# Mutating a minibinder against a pigeon pea ribonuclease H protein

The target is a ribonuclease H protein of the At1g65750 family from Cajanus cajan, possibly just one domain of it. Its site pairs a helix face, partly hydrophobic and partly basic, with an exposed strand edge.

Target sequence: MSNPSSFWSRPPANHLKLNCDGSVSARGLAGCCGIVRDAAGTFVLAYACKLGSCSITNAEIWAILHGLRIIRNNNLLGRILVETDSLTSINLISHGCDPSHPSFNLVKEIQDLSNQLQVVSYNHIFREANKVADALARNSLSSQEDIVLFNSAPRCIHSLLQTESSAAFLD

Starting binder, 67 residues: MSLIDLLEELARGPDGQNADVDVRQEDDPNPNSRRFRVRARIYDADGELVARREMRFRVYDEADDDQ

A model of the two together, with the target as the first chain:
Amino acid sequence: MSNPSSFWSRPPANHLKLNCDGSVSARGLAGCCGIVRDAAGTFVLAYACKLGSCSITNAEIWAILHGLRIIRNNNLLGRILVETDSLTSINLISHGCDPSHPSFNLVKEIQDLSNQLQVVSYNHIFREANKVADALARNSLSSQEDIVLFNSAPRCIHSLLQTESSAAFLD
Amino acid sequence: MSLIDLLEELARGPDGQNADVDVRQEDDPNPNSRRFRVRARIYDADGELVARREMRFRVYDEADDDQ
Repeated sequence: MSNPSSFWSRPPANHLKLNCDGSVSARGLAGCCGIVRDAAGTFVLAYACKLGSCSITNAEIWAILHGLRIIRNNNLLGRILVETDSLTSINLISHGCDPSHPSFNLVKEIQDLSNQLQVVSYNHIFREANKVADALARNSLSSQEDIVLFNSAPRCIHSLLQTESSAAFLD
Repeated sequence: MSLIDLLEELARGPDGQNADVDVRQEDDPNPNSRRFRVRARIYDADGELVARREMRFRVYDEADDDQ
């Protein structure tokens, strides 16, 4: 059993890091979000989505799917590292699932996009290493919009972005 | 791909086959954001309308440099 990271670290040169999070409120309303950063730790883009009613597992998987769709659409270049605090999502994506599984179509599209893009890994991380995505997810359920795309960092994550981009390099 | 293509893809979901999607930009007083209303009509294999979806999108653009 691997030990997930408890802190965020910059991706290597020529890589992009996608951090994803899904959530379900006490009322059963789901949302998802993600953020893409480059090797300098610099904000590239982010998104937040309302998902209606779905399971936490589907919300986590939607976070990944929307992230990969947006990366492809924006023609972002680089090798992609995907991070999530959902081990269940990683297992479904890595191994696939039966056609009767509720997430089958989502997982299939993620696998297809992963092949179209240079997705290098899907890594499980602790929530403490996913603070920016967590902050975005908290804002998504209060938004008037169903989907928000950020080409510039929203204010709610500015302090976190600065802290995480300044973290010591680890090797 | 254009922004409109992305919005259509995000609105369709993974099984959005046989969908008719209309994207309309709405006024936004914030010069650094654009708002869209996306309406999708979903048809079955017989061409019958089985669902309508409406979604609101917002895109925050990069901040402009000072003049």

The binder's first helix lies against target H66, R69, I70 and N73, while its third strand pairs with target D146 through N151. All structures and binding effects here are computed, however believable they look, and none is measured.

Each mutant is made from and compared with the working design, the best so far. Mutated positions always belong to the binder.

## L6R/D15N/R56M/F57W

L6 touches target I70 and N73, R56 pairs with the target strand, F57 rests on target I147, and D15 has no steady partner. Predicted binding is much weaker. R6 loses target I70 and M56 loses its backbone bond to target I147, though W57 retains its contact. Replacing a hydrophobic helix residue with a charge may contribute.

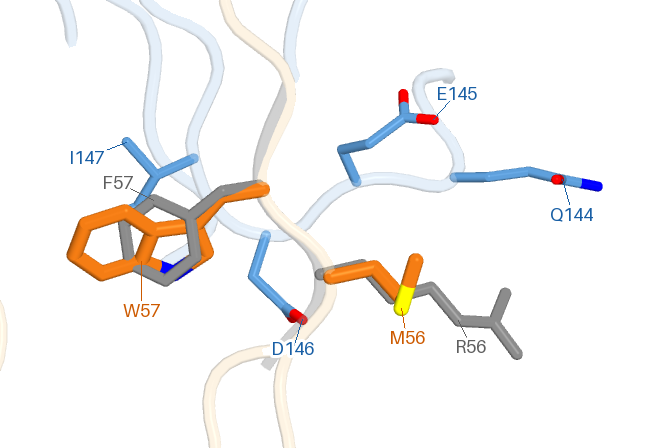
R56M and F57W near target Q144 through I147, with old side chains gray, new ones orange and target residues blue. Here and below, any dashes link polar atoms that lie close in one sampled model; the text counts only contacts that most of the models share.

## E9Q/F57Y/V59F/E62K

E9 forms salt bridges with target R69 and R72, while F57, V59 and E62 touch target I147, L149 and N151, respectively. The mutant ranks far lower. No reliable pose emerges, so lost charge pairing and added bulk are only possible causes.

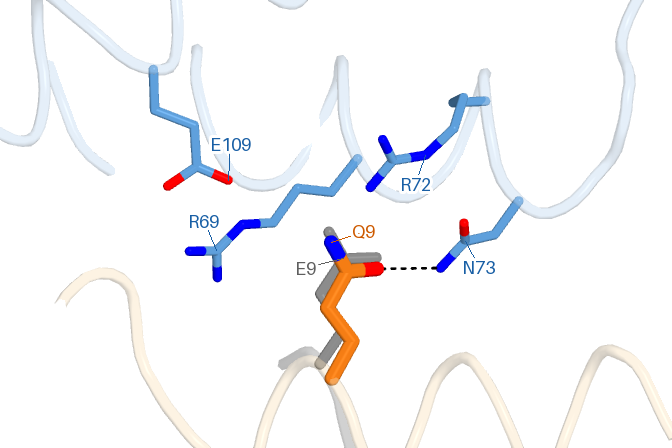
E9Q with target R69, R72, N73 and E109.

## R58K

R58 touches target V148, forms a salt bridge with target E145 and pairs with the strand. The ranking is essentially unchanged. Lysine gives up the bridge and the V148 contact but keeps the backbone bonds, which probably matter more.

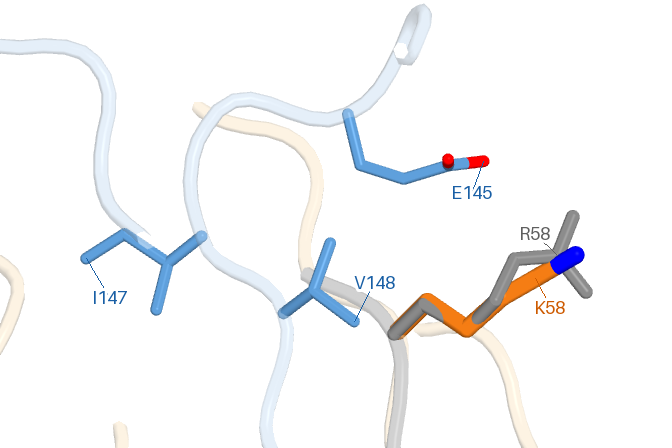
R58K beside target E145, I147 and V148.

## E9P/P14S/D61T/E62R

E9 pairs with the target arginines, P14 sits against target W62, N105 and L106, and D61 and E62 meet target S152 and N151. This mutant is predicted to bind more weakly. P9 has no salt bridges and may distort the helix, while S14 only grazes target N105 and L106.

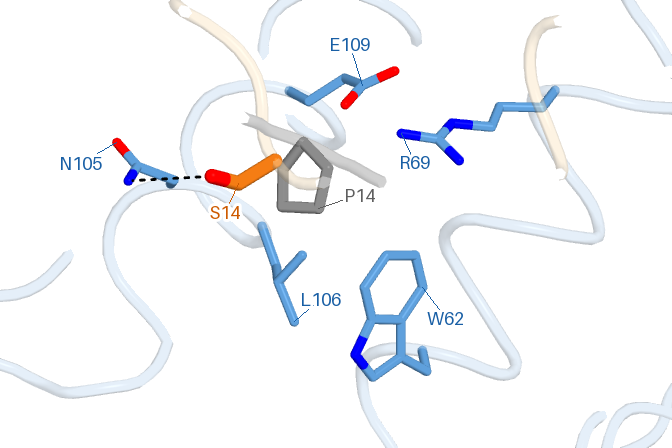
P14S among target W62, R69, N105, L106 and E109.

## E9D/L10E/D15T/D61E

L10 nestles among target H66, R69, I70, I147 and L149, next to E9's salt bridges. D61's backbone bonds to target S152, and D15 is free. Predicted binding is weaker. E10 makes polar bonds to target H66 and R69 but loses I70 and L149, and D9 bridges only to target R72. The new bonds may not repay the cost of putting a charge among hydrophobic groups.

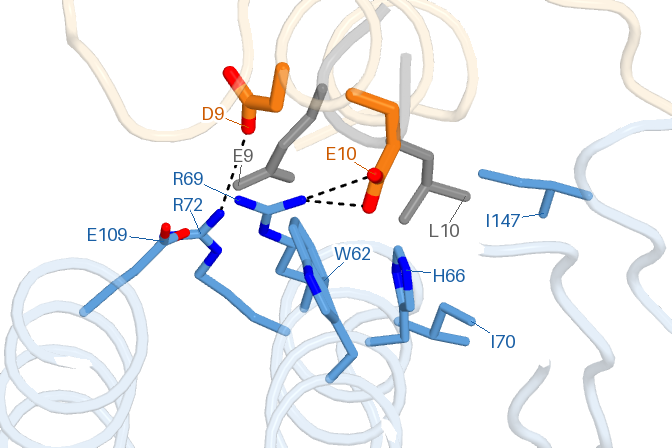
L10E and E9D near target H66, R69, I70, R72 and I147.

## L10I

L10 spans the target's helix and strand. With isoleucine, the design ranks about level. I10 retains only target H66 and I147, suggesting that hydrophobic character matters more here than the exact contacts.

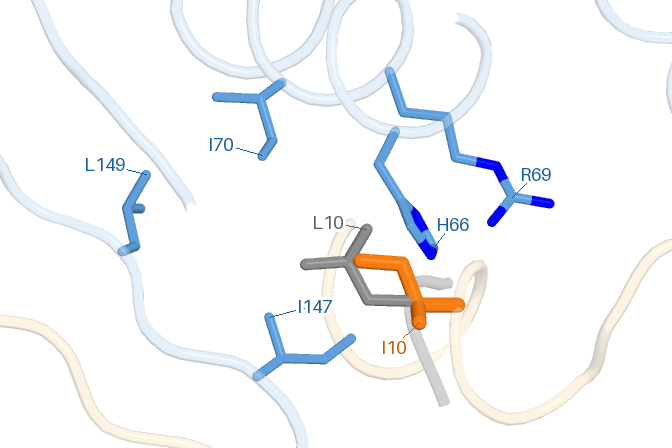
L10I among target H66, R69, I70, I147 and L149.

## L3N

L3 only brushes target L149, and its replacement ranks lower. N3 grazes target N74 and L149, and binder L10 loses target I70. Since L10I tolerates that loss, the contacts explain little, though asparagine may destabilize the helix.

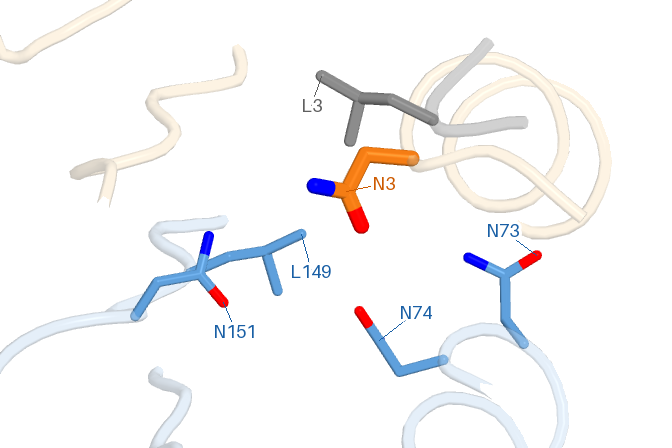
L3N near target N73, N74, L149 and N151.

## V59F

V59 rests against target L149. Phenylalanine weakens predicted binding. The contact survives, but binder L10 again leaves target I70, so the ring may crowd the neighbouring helix.

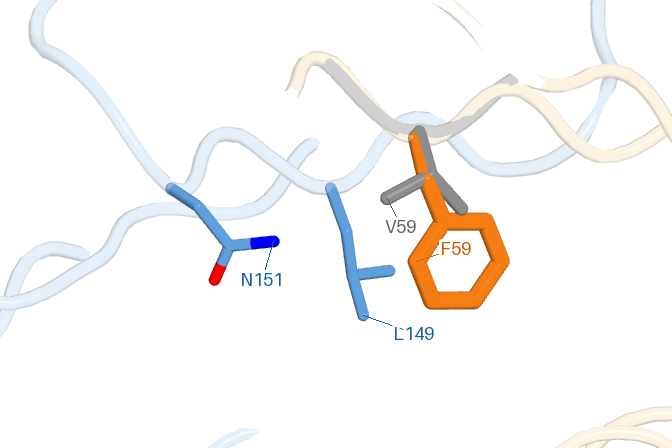
V59F beside target L149 and N151.

## M1T/L10Q/P14K/E62S

M1 touches target N73, L10 sits between the target's helix and strand, P14 meets target W62, and E62 meets target N151. The combination ranks lower. T1 and K14 find no steady partners, and Q10 hydrogen-bonds to target H66 and R69 while losing I70 and L149. As with L10E, polar bonds may be a poor substitute for hydrophobic packing.

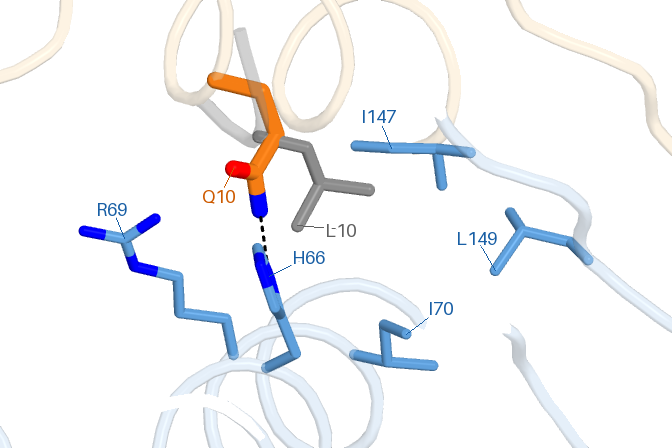
L10Q among target H66, R69, I70, I147 and L149.

## R35K

R35, on the binder's second strand, just reaches target E145. Predicted binding holds steady. Lysine keeps both the charge and the glancing contact.

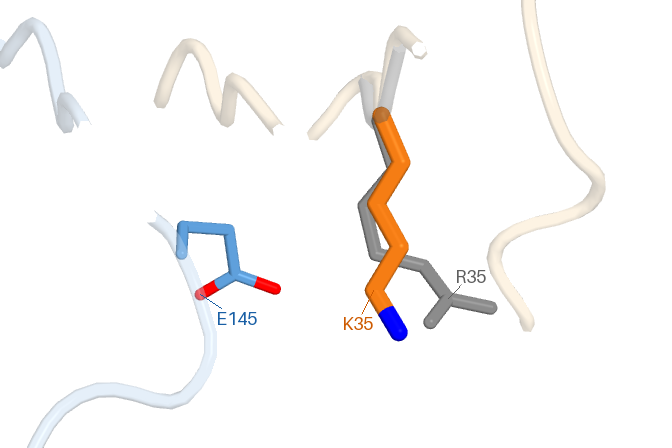
R35K near target E145.

## A63K

A63 lies in a loop, grazing target S152. The mutant ranks about the same. K63 has no lasting contact, as befits a position outside the main interface.

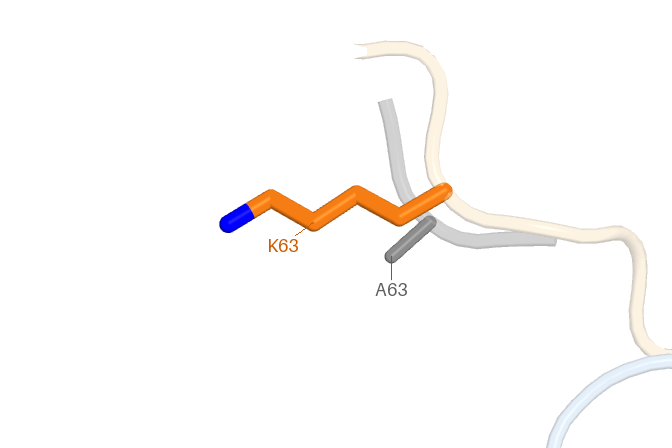
A63K, with no target residue near enough to draw.

## M1Q/I4R/D15G/A51E

M1 touches target N73, while I4, D15 and A51 have no steady target contacts. The mutant is predicted to bind more tightly and becomes the working design. Q1 adds a hydrogen bond to target N73, and G15's backbone bonds to target E109, while R4 and E51 stay uninvolved. Removing an acid near E109 may help, but no mutation is isolated, and neither of those bonds persists in later models of the working design.

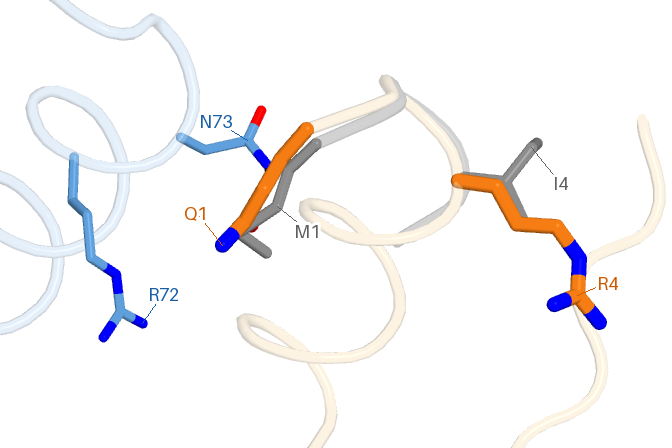
M1Q and I4R near target R72 and N73.

## R56A

R56 makes backbone bonds to target D146 and I147. Trimming it to alanine leaves the ranking much as it was. Those bonds remain, so the long side chain appears dispensable.

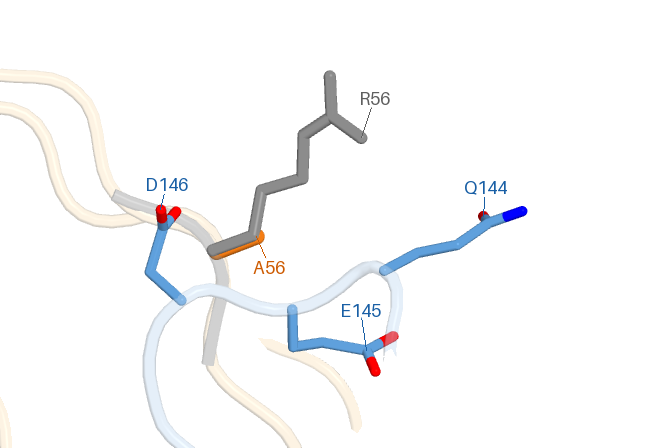
R56A beside target Q144, E145 and D146.

## F57M

F57 lies against target I147. Predicted binding is stronger, and F57M joins the working design. M57 keeps that contact, while binder P14 moves from target N105 and L106 toward target L51, and binder Q17 joins it on target W62. A flexible hydrophobic side chain may let the binder settle better than a rigid ring does.

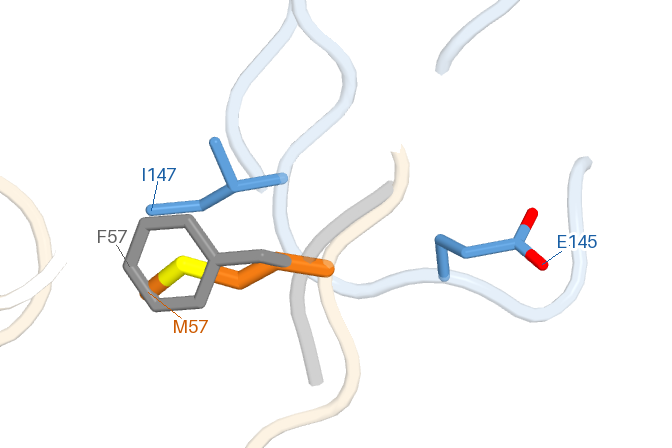
F57M beside target E145 and I147.

## Q1R/L6D/R56I/D61E

Q1 touches target N73, L6 covers target I70, N73 and L149, and R56 and D61 bind through their backbones. This mutant ranks far lower. D6 hydrogen-bonds to target N73 and N74 but abandons I70 and L149. The other mutated positions keep their contacts, making L6D the likeliest cause, in line with the L6R mutant.

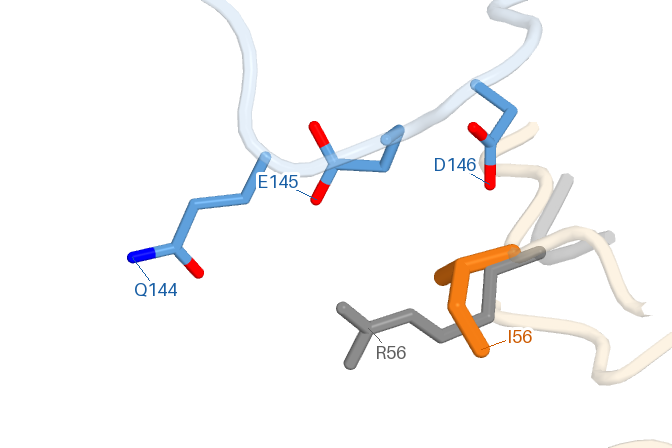
R56I beside target Q144, E145 and D146.

## L3Q/E9D/R12W/R58K

L3 brushes target L149, E9 bridges to target R69 and R72, R12's backbone bonds to target R69, and R58 pairs with target E145. The mutant is predicted to bind much more weakly. D9 loses its bridge to R69, W12 has no steady contact, and binder Q17 leaves target W62. R58K was tolerated alone, so suspicion falls on the other mutations.

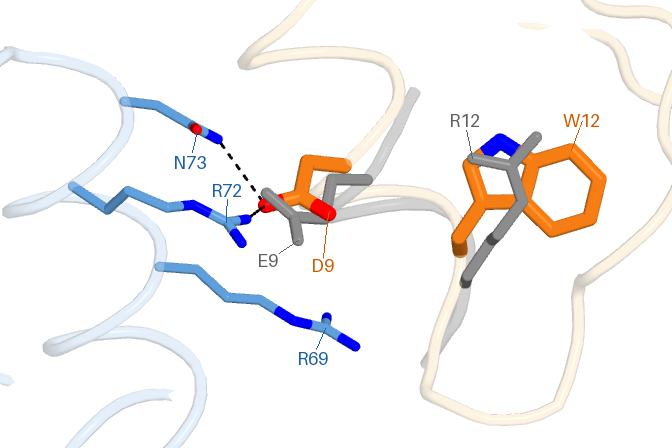
E9D and R12W near target R69, R72 and N73.

## P14T/Q25F/M55F/E62D

P14 touches target L51 and W62, M55 target D146, and E62 target N151, while Q25 has no steady partner. Predicted binding is far weaker. T14 trades target L51 for E109, F55 adds target I147, and binder L10 loses target H66. Losing proline may reshape the loop, though the contacts do not single out a cause.

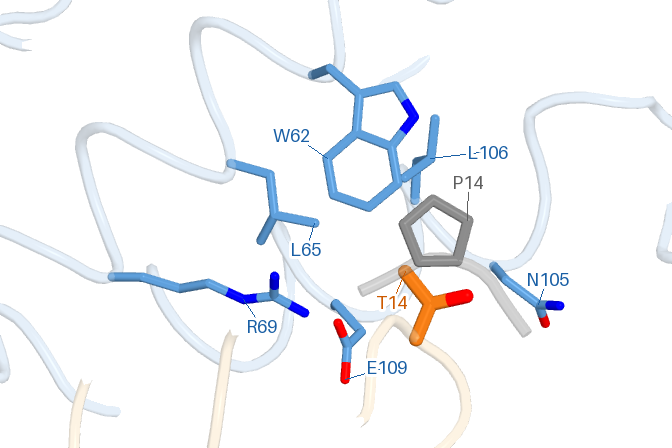
P14T, with the old binder overlaid on the new pose, near target W62, L65, R69, N105, L106 and E109.

## E62G

Binder E62 touches target N151. Glycine ranks about equally, so the working design stands. G62 makes a backbone bond to target S152, and the side chain seems unnecessary.

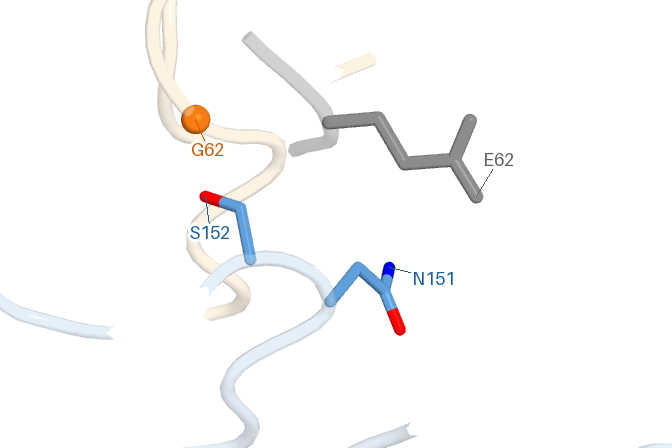
E62G beside target N151 and S152.

## The resulting design

The best design carries M1Q/I4R/D15G/A51E/F57M. It ranks higher than the start and has a confidently predicted interface.

Final sequence: QSLRDLLEELARGPGGQNADVDVRQEDDPNPNSRRFRVRARIYDADGELVERREMRMRVYDEADDDQ

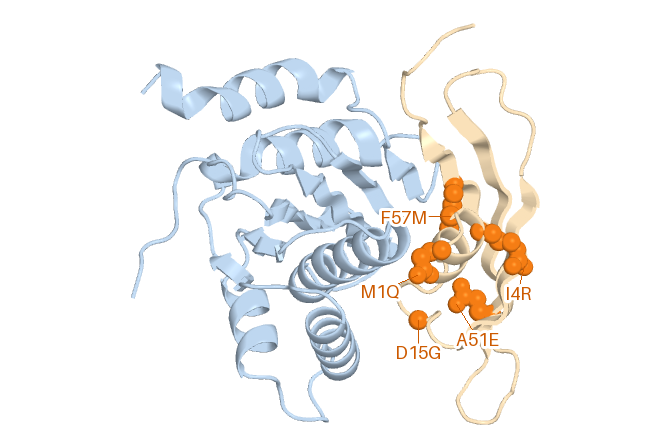
The final complex, with the target pale blue, the binder pale orange and side chains that differ from the start as orange spheres.

## What this target wants

The predictions favor a binder strand whose backbone, at positions 56, 58 and 60, pairs with target D146 through N151. Side chains at 56 and 58 have some latitude, while Y60, never varied, covers target V148 and F150. Facing target I147 and L149, methionine at 57 and valine at 59 each rank above phenylalanine.

On the binder's helix, the predictions favor aliphatic residues at 6 and 10 to cover the patch around target I70, I147 and L149, and leucine over asparagine at 3. Glutamate at 9 reaches both target R69 and R72, and proline at 14 sits against target W62. Binder positions 35, 62 and 63 tolerate the single changes tried.

The main things to avoid are polar or charged residues at 6 and 10, bulky rings at 57 and 59, and replacement of E9 or P14. The evidence at 6, 9 and 14, and against polarity at 10, comes only from combined mutations and is less certain.